# Fitting an antibody to a Stygiolobus DUF5751 protein

How can one binder accommodate greasy side chains, charges and exposed backbone on the same surface? This site on a DUF5751 domain-containing protein from Stygiolobus offered all three, and each polar group buried there gives up water and needs a replacement partner. Nothing was tested at the bench: all structures and effects on binding were computed.

Target sequence: MKALLVLVAMKDENLEKTFRKVFADVRSSGSKKAFINVISEQPFHKVVDYIREPMLDNIDIGYELFLWKRDDIAKVVEENSKKEFDGVLLYCDSENRVLIEKLFSQLPNNIRANLLKDNCRNPSV

Starting antibody Fv: VH: EVQLVESGGGLVQPGGSLRLSCAASEITSSRYLMRWVRQAPGKGLEWVSDILNPVNTFYADSVKGRFSISRDNSKNTMYLQMSDLRAEDTAVYYCARTNFGRGLSTDVWGQGTTVTVSS VL: DIQMTQSPASLSASVGDRVTISCQASQDVGKYLNWYQHKPGRAPKLLIFDASRLYTGVPSRFSGSGSGTHFTLTISSLQPEDIATYYCLQDFLIPSTFGGGTKVEIK

Co-folded model of the target and the binder:
Amino acid sequence: MKALLVLVAMKDENLEKTFRKVFADVRSSGSKKAFINVISEQPFHKVVDYIREPMLDNIDIGYELFLWKRDDIAKVVEENSKKEFDGVLLYCDSENRVLIEKLFSQLPNNIRANLLKDNCRNPSV
Amino acid sequence: EVQLVESGGGLVQPGGSLRLSCAASEITSSRYLMRWVRQAPGKGLEWVSDILNPVNTFYADSVKGRFSISRDNSKNTMYLQMSDLRAEDTAVYYCARTNFGRGLSTDVWGQGTTVTVSS
Amino acid sequence: DIQMTQSPASLSASVGDRVTISCQASQDVGKYLNWYQHKPGRAPKLLIFDASRLYTGVPSRFSGSGSGTHFTLTISSLQPEDIATYYCLQDFLIPSTFGGGTKVEIK
């Protein structure tokens, strides 16, 4: 595997736990790179504070971080349609399930065909 | 050890344009928020712009619509395209790196490049 | 926008004196407050991050305290090389904002 697309839409208090799961799943996939997209209405630096420790513990993984608002779905699709992915990982809570499903459905078929994990059906929180 | 070097400053007339460059000695990844900070003569430090990636860019209200930040990770270089320059844009411009792992702290700075906007 | 008010704007002190600089935020910034030293013709230098954490290589005479809206930078024994302007910076909300600076001089 060369690169993973990761989509995250979670309440703030669950972001740290979710990112630890993301990095565990990236490692188990054998991928060396992940494009991590976080959809949140929170201030940028507050989001970063929640994910900082998981990111520090996983600096050996080649990740790129993208921060989006809920109104940015078209931009998320456009940005990620420029890239090739060998897998897609989804993480959301119940409040954000419809958002992630809508976003995923708008991705090109070649990306959608590579869904590896859907953690929106049974969110740990 | 990363080092940042700014270039592209100079004298320009009001309404003119300049492009500043910030060259890094090591690979700049999207894990580093890159930053422009300026200091006008006799004034304090002022945040100008941040970039995480091409779609996560942020600007001070004083420069929105006139300045554009970009980065080319293949060249380890960040840019600040300045347009419609005004006298109040006269300053030393510093590029800087913000490390997520150090409390989102701006820990590496360049030496600065001077922009002078005058008739 | 979050406004950062530093005081004093300037001070003079003797070598060996304890110096305290304060920074007030217009709203709660949690711990997202950094302190910088800036000397003319030089790049700014990070001293303190996360309100109270000493940056690598910074002398232990520098310390920071506070959270929320009120923060201090302390120099326990002022040295000649500490002549500079000191800035606080909040990095909680965009736009990130600096305090107005505190110029420190030796008597």
């Amino acid at each position: 595997m060369k690169a993973l697309l990761v989509l995250v839409a979670m309440k703030d208090e669950n972001l740290e736990k979710t990112f630890r799961k993301v990095f565990a799943d990236v490692r188990s996939s054998g991928s060396k790179k992940a494009f991590i997209n976080v959809i949140s209405e929170q201030p940028f630096h507050k989001v970063v504070d929640y994910i900082r420790e998981p990111m520090l513990d996983n600096i050996d993984i080649g990740y790129e971080l993208f921060l989006w608002k809920r109104d940015d779905i078209a931009k998320v699709v456009e940005e990620n349609s420029k890239k090739e992915f060998d897998g897609v990982l989804l993480y959301c809570d119940s409040e954000n399930r419809v958002l992630i499903e809508k976003l995923f459905s708008q991705l090109p078929n070649n990306i959608r065909a590579n869904l590896l994990k859907d953690n929106c059906r049974n969110p740990s929180v | 050890e990363v080092q940042l070097v700014e270039s592209g400053g100079g004298l320009v007339q009001p309404g003119g344009s300049l492009r500043l460059s910030c060259a890094a000695s090591e690979i700049t990844s999207s894990r580093y928020l890159m930053r422009w900070v300026r200091q006008a003569p006799g004034k304090g430090l002022e945040w100008v712009s941040d970039i995480l990636n091409p779609v996560n860019t942020f600007y001070a209200d004083s420069v929105k619509g006139r300045f554009s930040i970009s980065r080319d990770n293949s060249k380890n270089t960040m840019y600040l395209q300045m347009s419609d320059l005004r006298a109040e844009d006269t300053a030393v411009y510093y590029c800087a790196r913000t490390n997520f792992g150090r409390g989102l702290s701006t820990d590496v700075w360049g030496q600065g490049t001077t922009v002078t906007v005058s008739s | 926008d979050i406004q950062m008010t530093q005081s004093p704007a300037s001070l003079s002190a003797s070598v060996g004196d304890r110096v305290t600089i304060s920074c007030q935020a217009s709203q709660d910034v949690g711990k997202y407050l950094n302190w910088y030293q800036h000397k003319p013709g030089r790049a700014p230098k990070l001293l303190i991050f996360d309100a109270s954490r000493l940056y690598t290589g910074v002398p232990s005479r520098f310390s920071g305290s506070g959270s929320g809206t009120h923060f201090t930078l302390t120099i326990s024994s002022l040295q000649p090389e500490d002549i500079a302007t000191y800035y606080c910076l909040q990095d909680f909300l965009i736009p990130s904002t600096f305090g107005g600076g505190t110029k420190v001089e030796i008597k």

Antibody residues carry HC (heavy chain) or LC (light chain), numbered sequentially along each chain; unprefixed residues are the target's. Initially, the HC met Phe44, Val48 and the strand from Tyr63 to Trp68, while the LC faced Pro43, His45, Asp49 and Arg52. Each mutant was compared with the baseline, the best design up to that point.

## HC N56V and LC F92L

HC N56V with LC F92L was disfavored by the calculation. HC Asn56 had hydrogen-bonded to the Leu67 backbone, which a valine side chain cannot do, while LC Phe92 had only grazed the target. The mutant could not be placed reliably, so that explanation remained tentative.

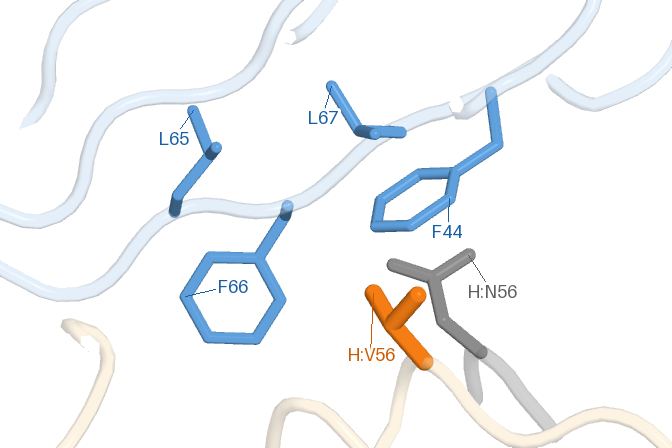
HC N56V near Phe44, Phe66 and Leu67, with the old side chain gray, the new one orange and target residues blue. The close-ups each come from a single predicted structure, whose polar contacts are dashed; some don't hold up in repeat predictions, and the text doesn't count them.

## LC G30E and LC F92L

Pairing LC G30E with LC F92L greatly improved predicted binding. LC Glu30 formed a salt bridge with Lys46, where glycine had made no lasting contact, and LC Leu92 settled against Pro43 and Lys46. Charge pairing and closer packing could both have helped. This mutant became the baseline.

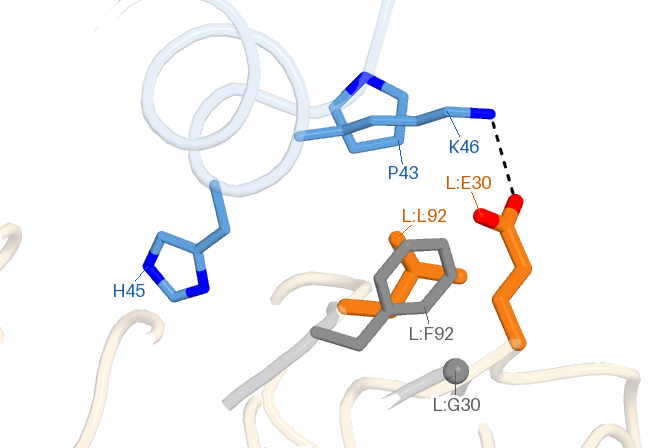
LC G30E and LC F92L beside Pro43, His45 and Lys46.

## HC R102K and LC I94Y

HC R102K plus LC I94Y was expected to enhance affinity. Neither residue at HC 102 held a steady contact. LC Tyr94, however, reached Phe44 and His45, which isoleucine had not, making ring packing the likelier source of the gain. Both swaps were kept.

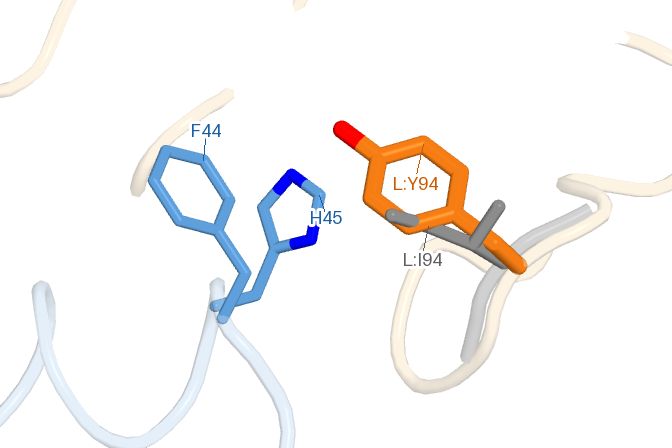
LC I94Y beside Phe44 and His45.

## HC N56L and HC G103Q

With HC N56L and HC G103Q, predicted binding was sharply reduced. HC Leu56 touched Phe66 but gave up the hydrogen bond to Leu67, and HC Arg31 lost its bond to Ile59. HC Gln103, like glycine, merely brushed Arg52. Two hydrophobic replacements now suggested that HC 56 needed its amide, though neither was tested alone.

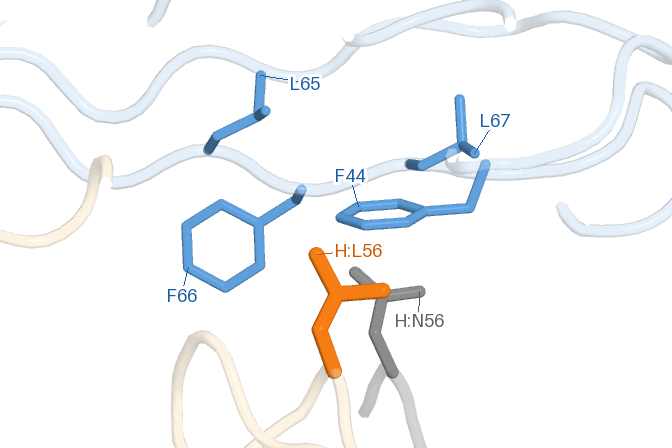
HC N56L near Phe44, Leu65, Phe66 and Leu67.

## HC V55Y and LC Y32N

The calculation strongly disfavored HC V55Y with LC Y32N. HC Tyr55 kept valine's contacts with Phe66, Trp68 and Glu79 and added a hydrogen bond to Glu79. The shorter LC Asn32, however, lost tyrosine's packing against Lys46 and Asp49 and its hydrogen bond to Asp49, plausibly outweighing that addition.

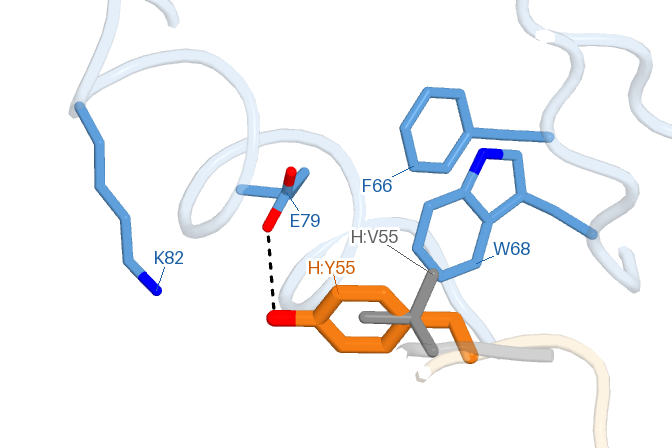
HC V55Y among Phe66, Trp68, Glu79 and Lys82.

## LC E30K and LC L93I

LC E30K with LC L93I was expected to reduce affinity. Reversing the charge removed the salt bridge to Lys46, and LC Tyr32 and LC Leu92 also lost contact with that lysine. LC Ile93, branching nearer the backbone than leucine, scarcely reached Pro43. Either loss could have mattered.

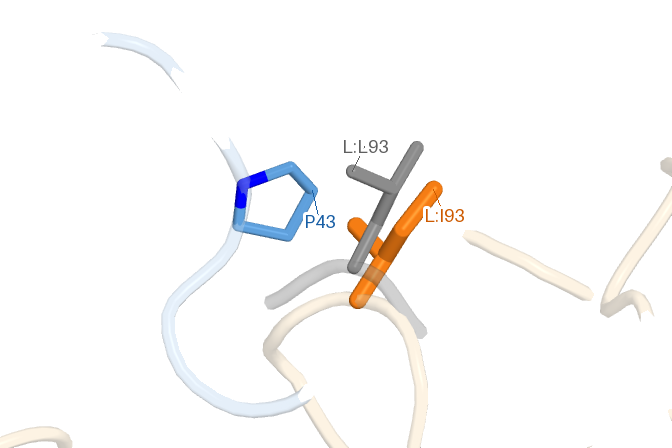
LC L93I next to Pro43.

## HC R31Y and HC N53A

Predicted binding was reduced by HC R31Y together with HC N53A. HC Tyr31 still lay against Ile59 and Tyr63 but lacked arginine's hydrogen bonds to the Ile59 and Ile61 backbone. HC Ala53 retained Phe66 but could not bond to the Leu65 backbone. The pair may have left too many backbone groups unpartnered.

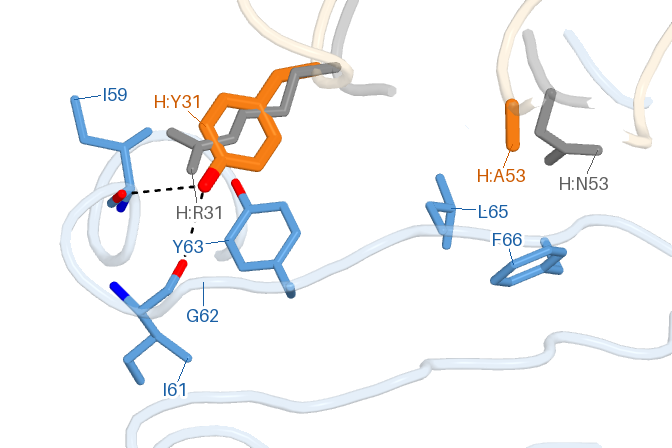
HC R31Y and HC N53A near Ile59, Ile61, Tyr63, Leu65 and Phe66.

## HC L33K and HC F100Y

The mutant carrying HC L33K and HC F100Y was disfavored by the calculation. HC Tyr100 preserved packing against Val48 and Met55, whereas HC Lys33 traded contact with Phe44 for a hydrogen bond to His45. HC Leu52 and LC Tyr94 also left Phe44, suggesting that added polarity disturbed this hydrophobic cluster.

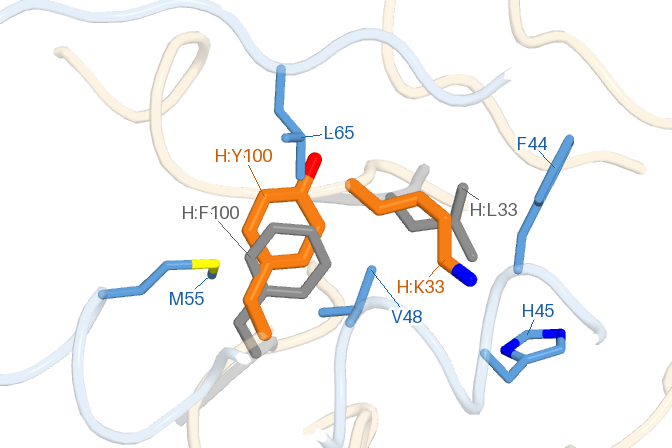
HC L33K and HC F100Y around Phe44, His45, Val48 and Met55.

## HC R31L and HC G103I

HC R31L with HC G103I improved predicted binding. HC Leu31 stayed against Ile59 without arginine's backbone bonds, so those were evidently dispensable here. HC Ile103 hardly touched Arg52, but new hydrogen bonds joined HC Ser30 to the Tyr63 backbone and the HC Gly101 backbone to Arg52. The benefit may have come from the loops resettling. Both swaps entered the baseline.

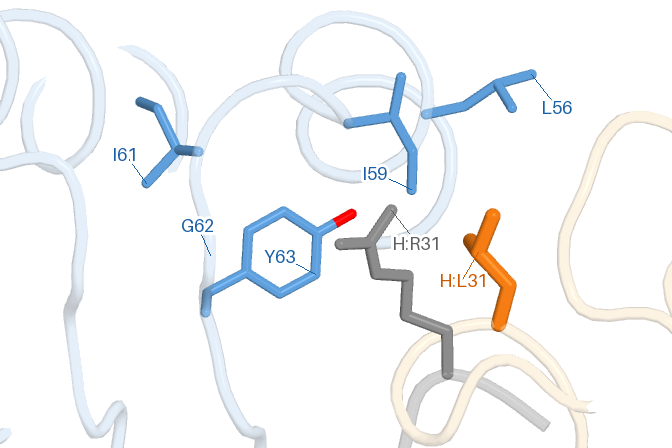
HC R31L near Leu56, Ile59, Ile61 and Tyr63.

## HC V55M and HC I103Q

A large drop in affinity was expected from HC V55M with HC I103Q. HC Met55 reached Lys75 but abandoned Phe66. HC Gln103 made no steady contact, and neighboring HC Leu104 lost Asp49. Enlarging HC Val55 and introducing HC Gln103 had each now featured in two large setbacks, neither in isolation.

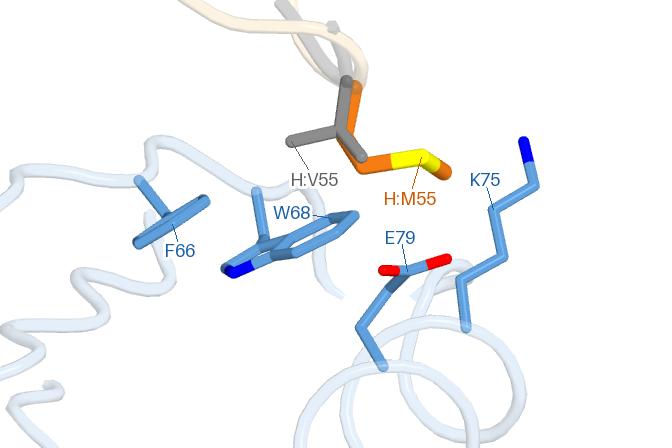
HC V55M among Phe66, Trp68, Lys75 and Glu79.

## HC R35L and LC Y94S

Combining HC R35L with LC Y94S greatly reduced predicted binding. Serine was too small to replace LC Tyr94 against Phe44 and His45, and HC Leu35 lost arginine's faint contact with His45. HC Lys102 and HC Leu104 also disengaged from Arg52. The missing ring offered the simplest explanation, although HC Arg35 might have supported the loops.

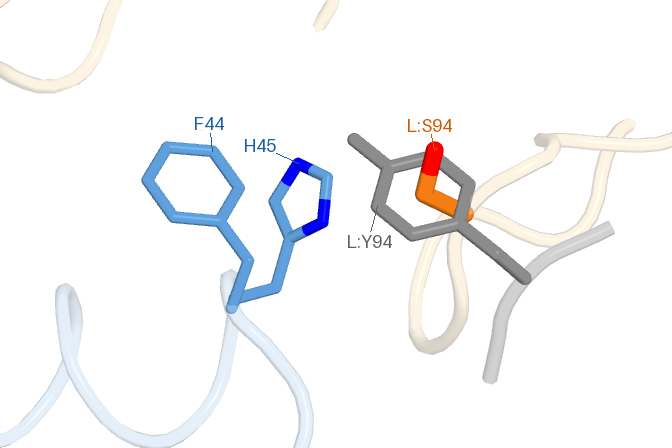
LC Y94S beside Phe44 and His45.

## HC F100L

On its own, HC F100L was favored by the calculation and was carried forward. Leucine packed against Phe44 and Val48 just as phenylalanine had, while the HC Gly101 bond to Arg52 disappeared. These contacts did not explain the gain; perhaps the smaller side chain fitted more comfortably.

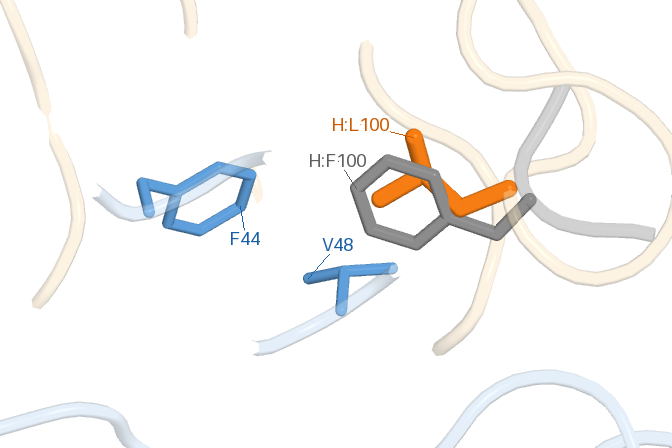
HC F100L beside Phe44 and Val48.

## HC N53W and HC L104H

HC N53W plus HC L104H was expected to reduce affinity substantially. HC Trp53 maintained the Leu65 backbone bond and Phe66 contact and added Glu64. HC His104, though, touched only His45, whereas leucine had spanned Val48, Asp49 and Arg52. Uncovering that helix face probably hurt, and tryptophan's bulk may have too.

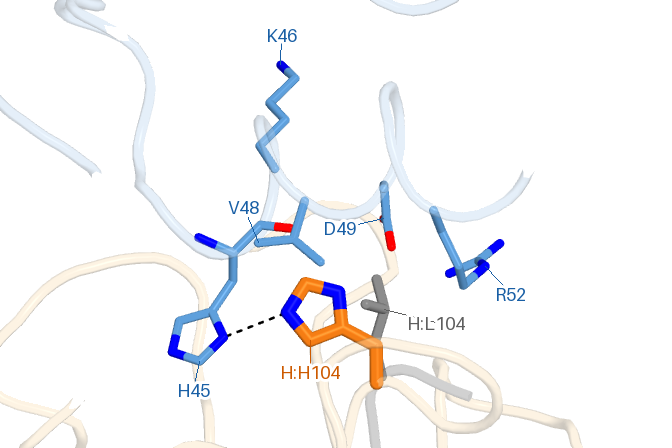
HC L104H near His45, Val48, Asp49 and Arg52.

## HC L52D

The single swap HC L52D was strongly disfavored by the calculation. Leucine had rested against Phe44, and the mutant yielded no dependable pose. A likely reason was the cost of stripping water from a carboxylate in hydrophobic surroundings.

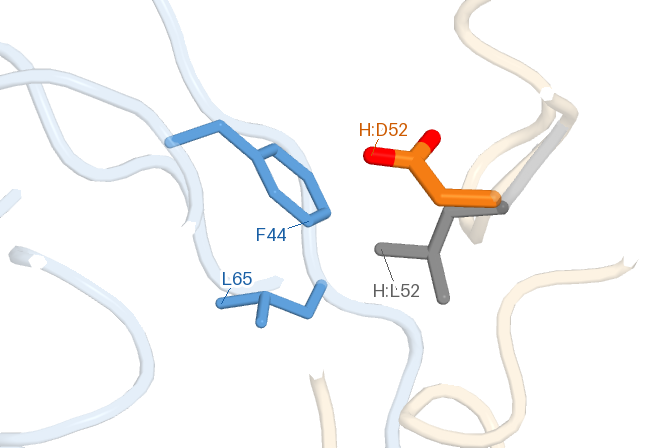
HC L52D overlaid on the baseline pose, beside Phe44 and Leu65.

## LC E30D and LC Y94L

Predicted binding fell steeply with LC E30D and LC Y94L. LC Asp30 preserved the salt bridge to Lys46, but LC Leu94 held neither Phe44 nor His45, and HC Phe58 also lost Phe44. As with isoleucine and serine, the missing aromatic contact at LC 94 seemed the likelier cost.

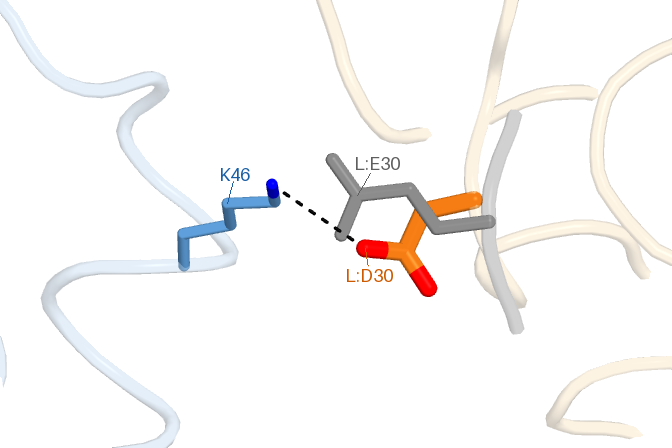
LC E30D next to Lys46.

## The resulting design

The best design overall emerged with HC F100L and also carried HC R31L, R102K and G103I, plus LC G30E, F92L and I94Y. Its interface was modelled confidently, and its predicted binding was greatly improved over the start.

Final sequence: VH: EVQLVESGGGLVQPGGSLRLSCAASEITSSLYLMRWVRQAPGKGLEWVSDILNPVNTFYADSVKGRFSISRDNSKNTMYLQMSDLRAEDTAVYYCARTNLGKILSTDVWGQGTTVTVSS VL: DIQMTQSPASLSASVGDRVTISCQASQDVEKYLNWYQHKPGRAPKLLIFDASRLYTGVPSRFSGSGSGTHFTLTISSLQPEDIATYYCLQDLLYPSTFGGGTKVEIK

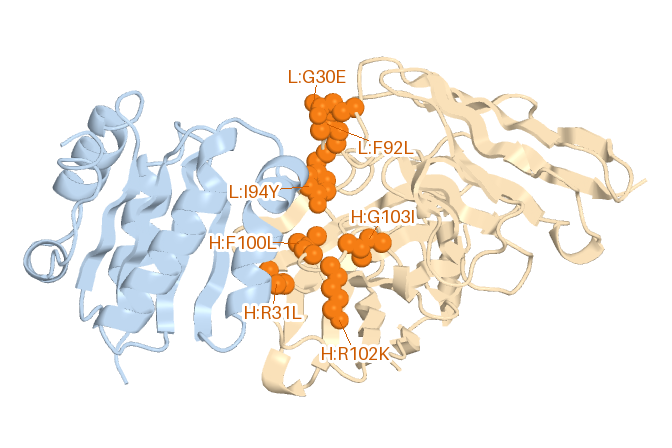
The final complex, with the target pale blue, the binder pale orange and side chains differing from the start as orange spheres.

## What this target wanted

The predictions favored a hydrophobic enclosure around Phe44 and Val48, built from leucines at HC 33, 52, 100 and 104, HC Phe58, and a tyrosine at LC 94 that also reached His45. Leucines suited HC 31, against Ile59, and LC 92 and 93, against Pro43.

Along the strand, they favored asparagines at HC 53 and 56 bonding to the Leu65 and Leu67 backbone, with compact HC Val55 over Phe66 and Trp68. On the helix, they favored an acid at LC 30 for Lys46 and LC Tyr32 for Asp49, which also paired with LC Lys31.

The calculations argued against charge beside Phe44, lysine facing Lys46, hydrophobic replacements for HC Asn56, and losing either LC tyrosine at the interface. Only the effects of HC F100L and HC L52D were isolated; the other preferences were inferred from paired swaps and modelled contacts.